# Antibody Fv variants against a Pseudomonadota addiction module antitoxin

The target was an addiction module antitoxin from Pseudomonadota: MTRVSKEFIHEGRYCAEVQVELIEDDTAWSPYLSPAEVRKLECAREALRRGDLTEAAKYGRVFELMPVAAE

The starting Fv, numbered sequentially along each chain, was: VH: EVQLVQSGAEVKKPGESLKISCKGSGYIFSLYWTAWVRQMPGKGLEWMGMIGLLLSDIRYSPSFQGQVTISADKSITTAYLQWSSLKASDTAMYYCARPGPNPSVAIEYWGQGTLVTVSS VL: DIVMTQTPLSSPVTLGQPASISCRSSQSLLDSKGNNLLSWLQQRPGQPPRLLIYKASTRASGVPDRFSGSGAGTDFTLKISRVEAEDVGVYYCMQSLEAPVTFGGGTKVEIK

Co-folded model of the target and the binder:
Amino acid sequence: MTRVSKEFIHEGRYCAEVQVELIEDDTAWSPYLSPAEVRKLECAREALRRGDLTEAAKYGRVFELMPVAAE
Amino acid sequence: EVQLVQSGAEVKKPGESLKISCKGSGYIFSLYWTAWVRQMPGKGLEWMGMIGLLLSDIRYSPSFQGQVTISADKSITTAYLQWSSLKASDTAMYYCARPGPNPSVAIEYWGQGTLVTVSS
Amino acid sequence: DIVMTQTPLSSPVTLGQPASISCRSSQSLLDSKGNNLLSWLQQRPGQPPRLLIYKASTRASGVPDRFSGSGAGTDFTLKISRVEAEDVGVYYCMQSLEAPVTFGGGTKVEIK
Repeated sequence: MTRVSKEFIHEGRYCAEVQVELIEDDTAWSPYLSPAEVRKLECAREALRRGDLTEAAKYGRVFELMPVAAE
Repeated sequence: EVQLVQSGAEVKKPGESLKISCKGSGYIFSLYWTAWVRQMPGKGLEWMGMIGLLLSDIRYSPSFQGQVTISADKSITTAYLQWSSLKASDTAMYYCARPGPNPSVAIEYWGQGTLVTVSS
Repeated sequence: DIVMTQTPLSSPVTLGQPASISCRSSQSLLDSKGNNLLSWLQQRPGQPPRLLIYKASTRASGVPDRFSGSGAGTDFTLKISRVEAEDVGVYYCMQSLEAPVTFGGGTKVEIK
């Protein structure tokens, strides 16, 4: 059984919202991600880390984190 | 490279509190469970529980429920195992471990262990 | 809880000779995908455990081919075809089909 989830990868001042499928079964480790889904998130993280926002955007929406204007 | 680095050995007295740590590096910490495993002197392995930040889930073995607290701080990629009041029977080696992303790759990475000695 | 029973408790072996370790679970370790969620760990003296075998028969990366796993359901075997000095240690089976994760009691392999 799988369930869609959104995962957020935060590197420095950037965050990528990546959609993944969670596997839910009876195993002790449930829920978990398939190796392919983990690789997708790792690729997004590496792209954000090196500042390659174009590559990161292939995996999902990319945001620049700005301080809340307060005080 | 994936690494789990644990805090140093502890010598404590009964009744004292203790919090030991396990810092993960080389991977996205929040995607993986971090498990704690006890090994009493000369004995086998016991799964204590695990914490998974993917869905903010903490699971304890029934034998350890209420006896310890498992927690994590994702900002410093660190998991913790904590006692509010140590007993002499808590003397053991404590390992943190990371299971693989696929449950068929059981526990793939292990920390170096933290020796906790509790004596009067 | 799934109970894991290992035999023998101790296995003294002459260098170069085979060793065989048995693990039995109180219920089937077969998951819905046809995998047996049984792993073998090695703990050398003074070291943390190391993954040897997962899914009953698949060797982990870097594990020599003298280690092999077999079995299904409730009965599993780890074999070392030719024991070397570096193989001294305690071997554990482990199930990950359901929480709590449980381990066999361990088998100490040592050189005669």

All structures and effects on binding were computational predictions, and none was confirmed by experiment.

## 1. Heavy N102Y

Heavy N102Y was predicted to leave binding essentially unchanged, so the starting Fv remained the reference, the best design so far. In CDR-H3, tyrosine rested against target Y32 and P35, which asparagine had only grazed, but the closer fit brought no clear benefit.

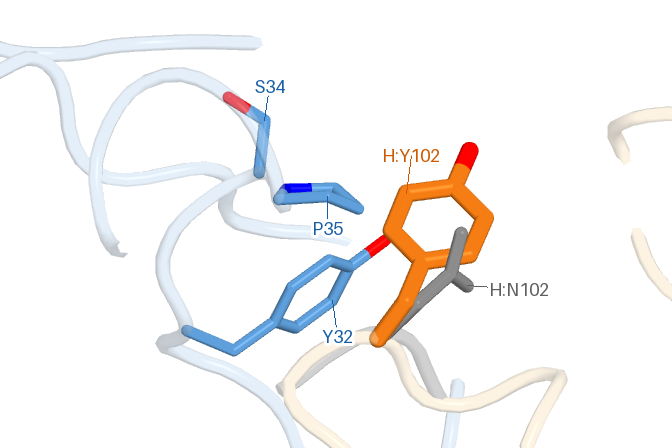
Heavy N102Y beside target Y32, S34 and P35, with the old side chain gray, the new one orange and target residues blue. In every panel, a dashed line is a polar contact in that particular model; only those that persist from model to model count as bonds in the text.

## 2. Heavy I28E/R59Y

Heavy I28E/R59Y was predicted to weaken binding and was discarded. Heavy I28 in CDR-H1 had lain against target I9, L41, E42 and R45, while heavy R59 in CDR-H2 had hydrogen-bonded to the backbone of target A28 and S30. The variant could not be placed reliably, so a mismatch between glutamate and the partly hydrophobic patch remained conjecture.

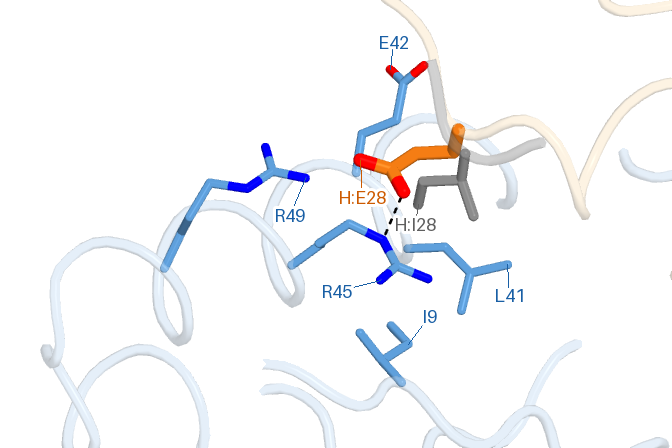
Heavy I28E with target I9, L41, E42 and R45.

## 3. Heavy A106Y

Heavy A106Y made little difference to predicted binding and was not kept. Like alanine, tyrosine at this CDR-H3 position only skimmed target W29, which gained contact with heavy W33 but lost it with heavy P103.

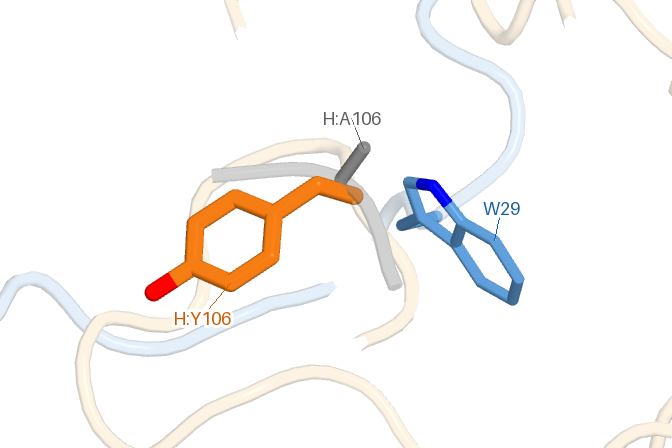
Heavy A106Y beside target W29.

## 4. Heavy L31H/Y32H

Heavy L31H/Y32H was predicted to weaken binding greatly, and the reference stood. In CDR-H1, leucine had leaned on target L41, and tyrosine had lightly touched target V38 and E42. The more polar histidines may have suited this helical surface poorly, although no dependable pose emerged to support that reading.

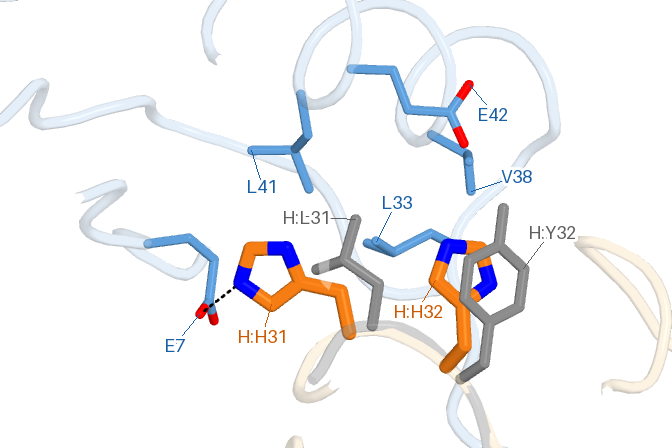
Heavy L31H/Y32H with target V38, L41 and E42.

## 5. Heavy G52W/V105P

Heavy G52W/V105P was predicted to strengthen binding greatly and became the reference. Neither original residue had made a steady target contact. Tryptophan in CDR-H2 now lay against target L22 and P31, and proline in CDR-H3 against target W29. New hydrogen bonds also reached target E7, D26 and E42. Burial of more nonpolar surface plausibly contributed, but neither substitution could be credited alone.

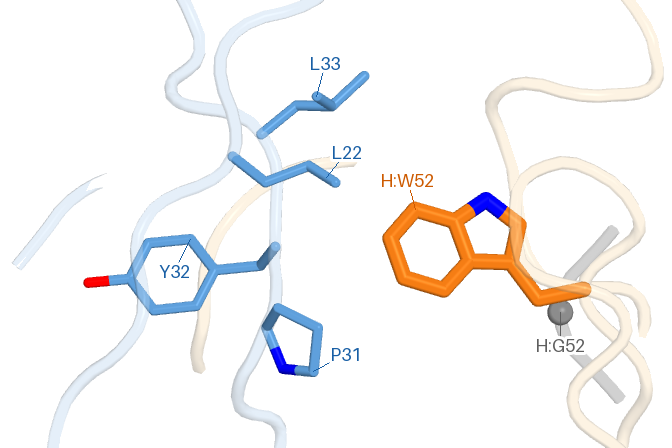
Heavy G52W with target L22, P31, Y32 and L33.

## 6. Heavy S30R/Y32N

Predicted binding weakened sharply with heavy S30R/Y32N, which was dropped. Serine had hydrogen-bonded to target E7, whereas arginine sat near the like-charged target R45. Asparagine lost the tyrosine's contact with target V38, and the pose shifted. Both repulsion and lost packing may have unsettled CDR-H1.

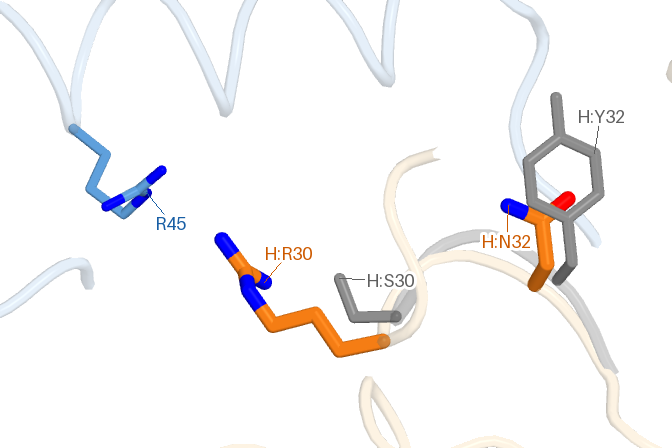
Heavy S30R/Y32N near target R45, with the old binder superimposed on the new pose.

## 7. Heavy N102Y

On the reference carrying heavy G52W/V105P, heavy N102Y was predicted to strengthen binding and was retained. Asparagine had only brushed target Y32, L33 and P35, whereas the aromatic ring settled against target loop residues T27, W29 and Y32. The same substitution had been neutral in step 1, so its value apparently depended on the surrounding binder residues.

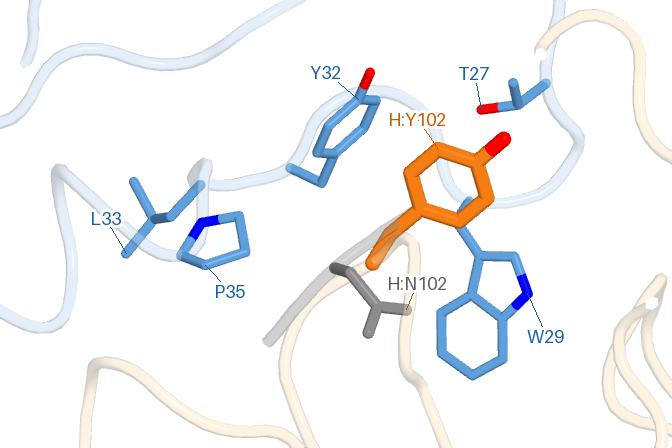
Heavy N102Y among target T27, W29, Y32 and P35.

## 8. Heavy P101L and light A99L

Heavy P101L with light A99L left predicted binding about level, and neither was adopted. In CDR-H3, leucine kept the proline's contact with target V38 but lost target P35. The CDR-L3 leucine just reached target A28 and W29, where alanine had made no steady contact.

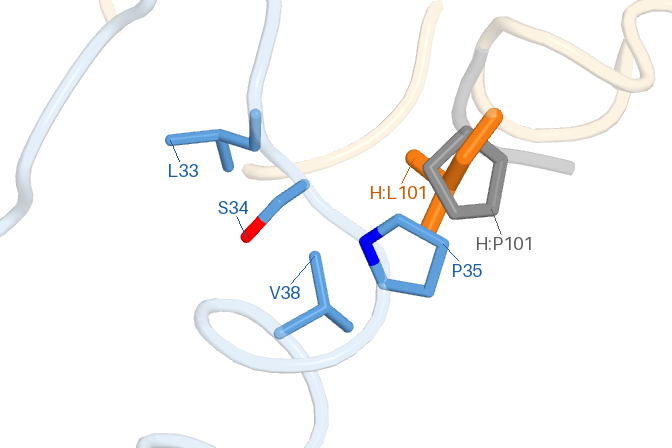
Heavy P101L beside target P35 and V38.

## 9. Heavy M50F and light E98W

Heavy M50F with light E98W was predicted to weaken binding markedly and was rejected. Phenylalanine in CDR-H2 met target W29 as methionine had, and light position 98 stayed marginal to target A28. These local contacts did not explain the result, although contacts with target R3, I9 and R45 were lost elsewhere.

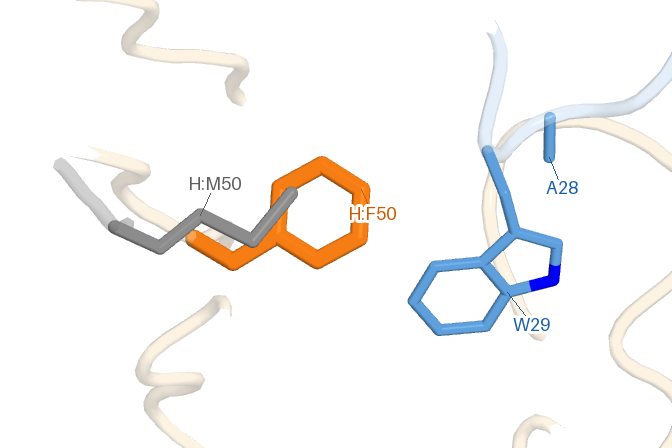
Heavy M50F with target A28 and W29.

## 10. Heavy Y27D and light K33R

Heavy Y27D with light K33R caused a large predicted weakening, leaving the reference in place. In CDR-H1, aspartate put a negative charge near target E42, which tyrosine had merely grazed. In CDR-L1, arginine lost the lysine's salt bridge to target D25 despite keeping its charge. The pose shifted, and either electrostatic change could have contributed.

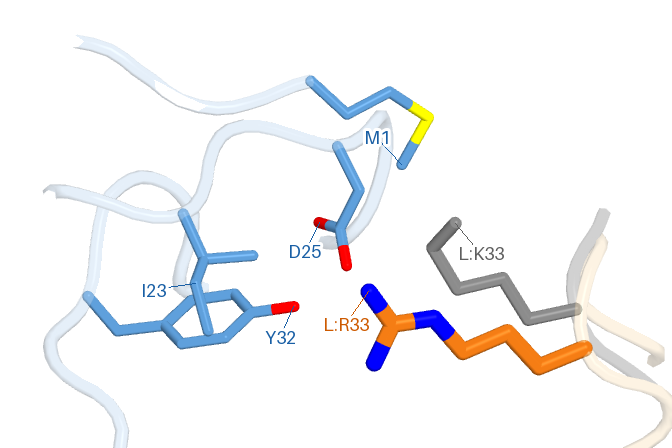
Light K33R with target M1, I23, D25 and Y32, the old binder overlaid on the new pose.

## 11. Heavy I28V/L54S

Heavy I28V/L54S was predicted to weaken binding substantially and was set aside. Valine kept the backbone hydrogen bond to target E42 and the contact with R45, but no longer reached target I9 or L41. Serine in CDR-H2 gave up the leucine's packing against target E7, L22 and L33. Both smaller residues probably left hydrophobic surface uncovered.

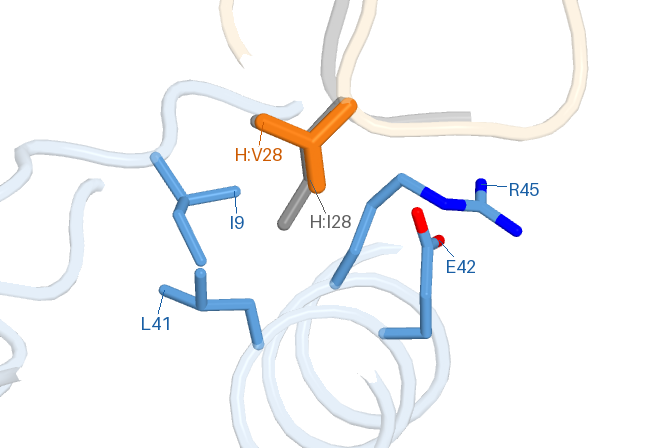
Heavy I28V with target I9, L41, E42 and R45.

## 12. Heavy Y102E/P103G

Binding was predicted to be much weaker with heavy Y102E/P103G, which was not carried forward. Glutamate lay against target P35 instead of T27, W29 and Y32, while glycine kept little of the proline's contact with target P35. Losing the aromatic ring and loosening CDR-H3 were both plausible causes.

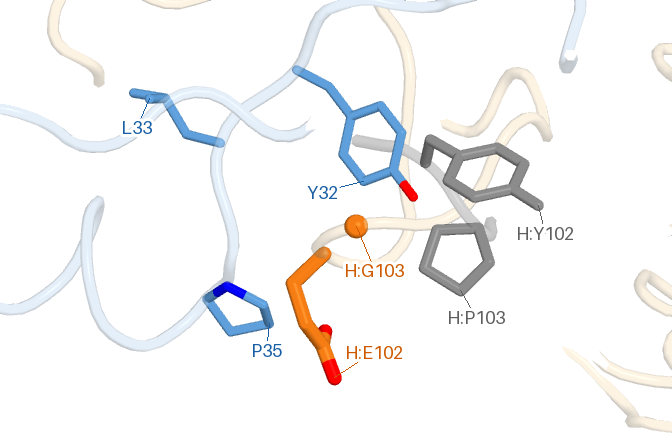
Heavy Y102E/P103G near target Y32, L33 and P35, with the old binder superimposed on the new pose.

## 13. Heavy L31A/W52F

Heavy L31A/W52F was predicted to strengthen binding and became the reference. Alanine largely withdrew from target L33 and L41, and phenylalanine kept target L22 but lost P31. Meanwhile, heavy W33 gained hydrogen bonds to the backbone of target W29 and P31, and heavy W47 met target W29. The smaller residues may have let this target loop seat better, though the same hydrogen bonds had also appeared in unfavorable steps.

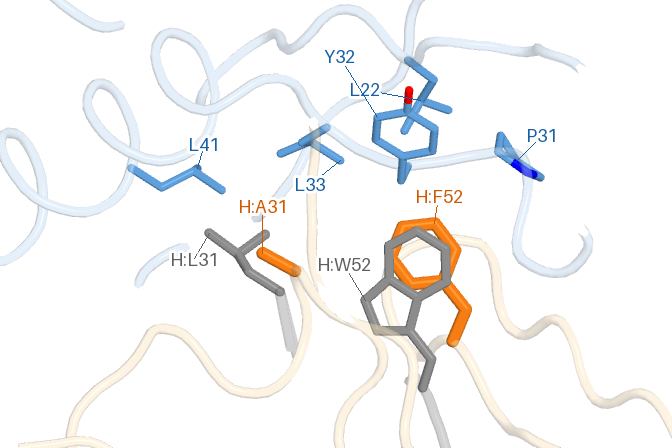
Heavy L31A/W52F with target L22, P31, L33 and L41.

## 14. Heavy W33E and light L37Y

Heavy W33E with light L37Y was predicted to weaken binding severely and was discarded. Glutamate in CDR-H1 lost the tryptophan's hydrogen bonds to the target backbone and its close fit against target W29 and S30. Tyrosine in CDR-L1 lost the leucine's contact with target T27. A carboxylate offers neither the indole's donor nor its broad face, which probably accounted for part of the loss.

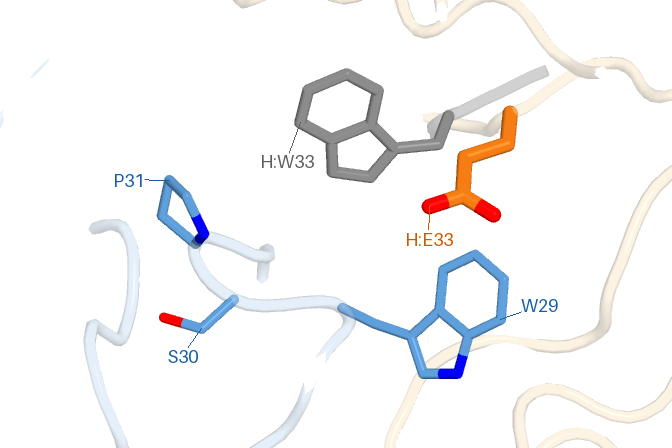
Heavy W33E beside target W29, S30 and P31.

## 15. Heavy R59K and light M94D

Heavy R59K with light M94D weakened predicted binding greatly, and the reference was kept. Lysine preserved the arginine's hydrogen bond to the target S30 backbone, while aspartate in CDR-L3 lost the methionine's slight contact with target W29. A charge near that hydrophobic site may have been costly, but the contacts did not settle the cause.

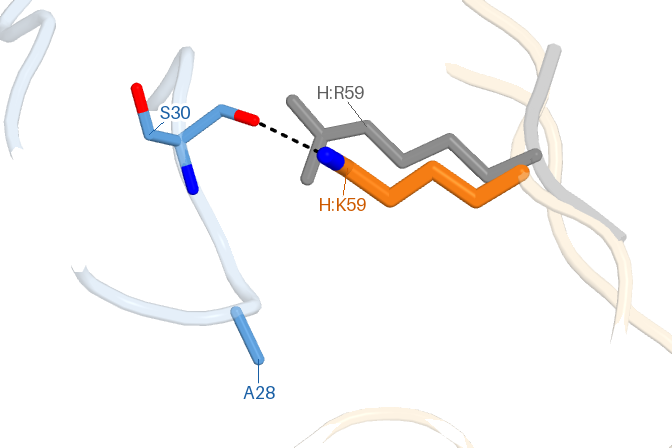
Heavy R59K with target A28 and S30, the old binder overlaid on the new pose.

## 16. Heavy R59A/A106S

Heavy R59A/A106S had no appreciable effect on predicted binding and was not adopted. Alanine gave up the hydrogen bond to the target S30 backbone, and heavy position 106 stayed at the fringe of target W29. That bond therefore seemed dispensable, unless the serine compensated.

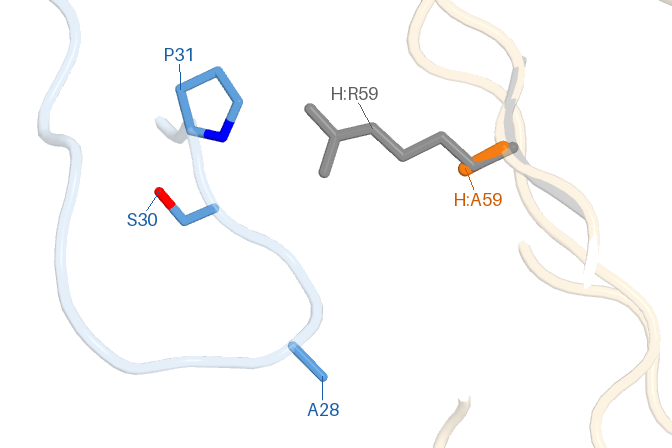
Heavy R59A with target A28, S30 and P31.

## The final design and the target's preferences

The best design was the reference from step 13, which carried heavy L31A/G52F/N102Y/V105P relative to the start and was predicted to bind far more strongly.

Its sequence was: VH: EVQLVQSGAEVKKPGESLKISCKGSGYIFSAYWTAWVRQMPGKGLEWMGMIFLLLSDIRYSPSFQGQVTISADKSITTAYLQWSSLKASDTAMYYCARPGPYPSPAIEYWGQGTLVTVSS VL: DIVMTQTPLSSPVTLGQPASISCRSSQSLLDSKGNNLLSWLQQRPGQPPRLLIYKASTRASGVPDRFSGSGAGTDFTLKISRVEAEDVGVYYCMQSLEAPVTFGGGTKVEIK

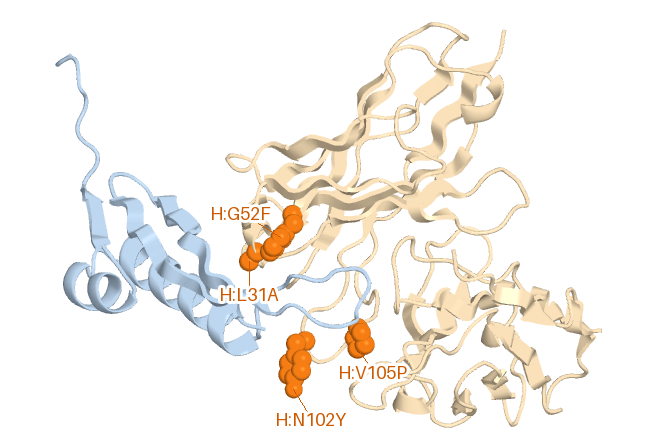
The final complex, with the target pale blue, the binder pale orange and side chains differing from the start shown as orange spheres.

The predictions favored a hydrophobic enclosure for target W29, formed mainly by heavy W33, W47, M50, P99 and I107 and light V101. Heavy W33 and light S96 secured the backbone of the same target loop with hydrogen bonds. Nearby, the preferred designs had an aromatic ring at heavy 52 and leucines at heavy 54 and 55 against target L22. They also had tyrosine at heavy 102 against target Y32, which helped only once heavy G52W/V105P had been introduced.

In CDR-H1, the predictions favored keeping heavy I28 and Y32 against the target helix and heavy S30 as a hydrogen-bonding partner for target E7. Alanine sufficed at heavy 31 alongside heavy F52, and heavy 59 and 106 tolerated some change.

The disfavored variants placed like charges near target E42 or R45, introduced acidic residues around target W29, or shortened heavy I28 and L54. Each of these substitutions was tested in a pair, so its individual cost remained an inference.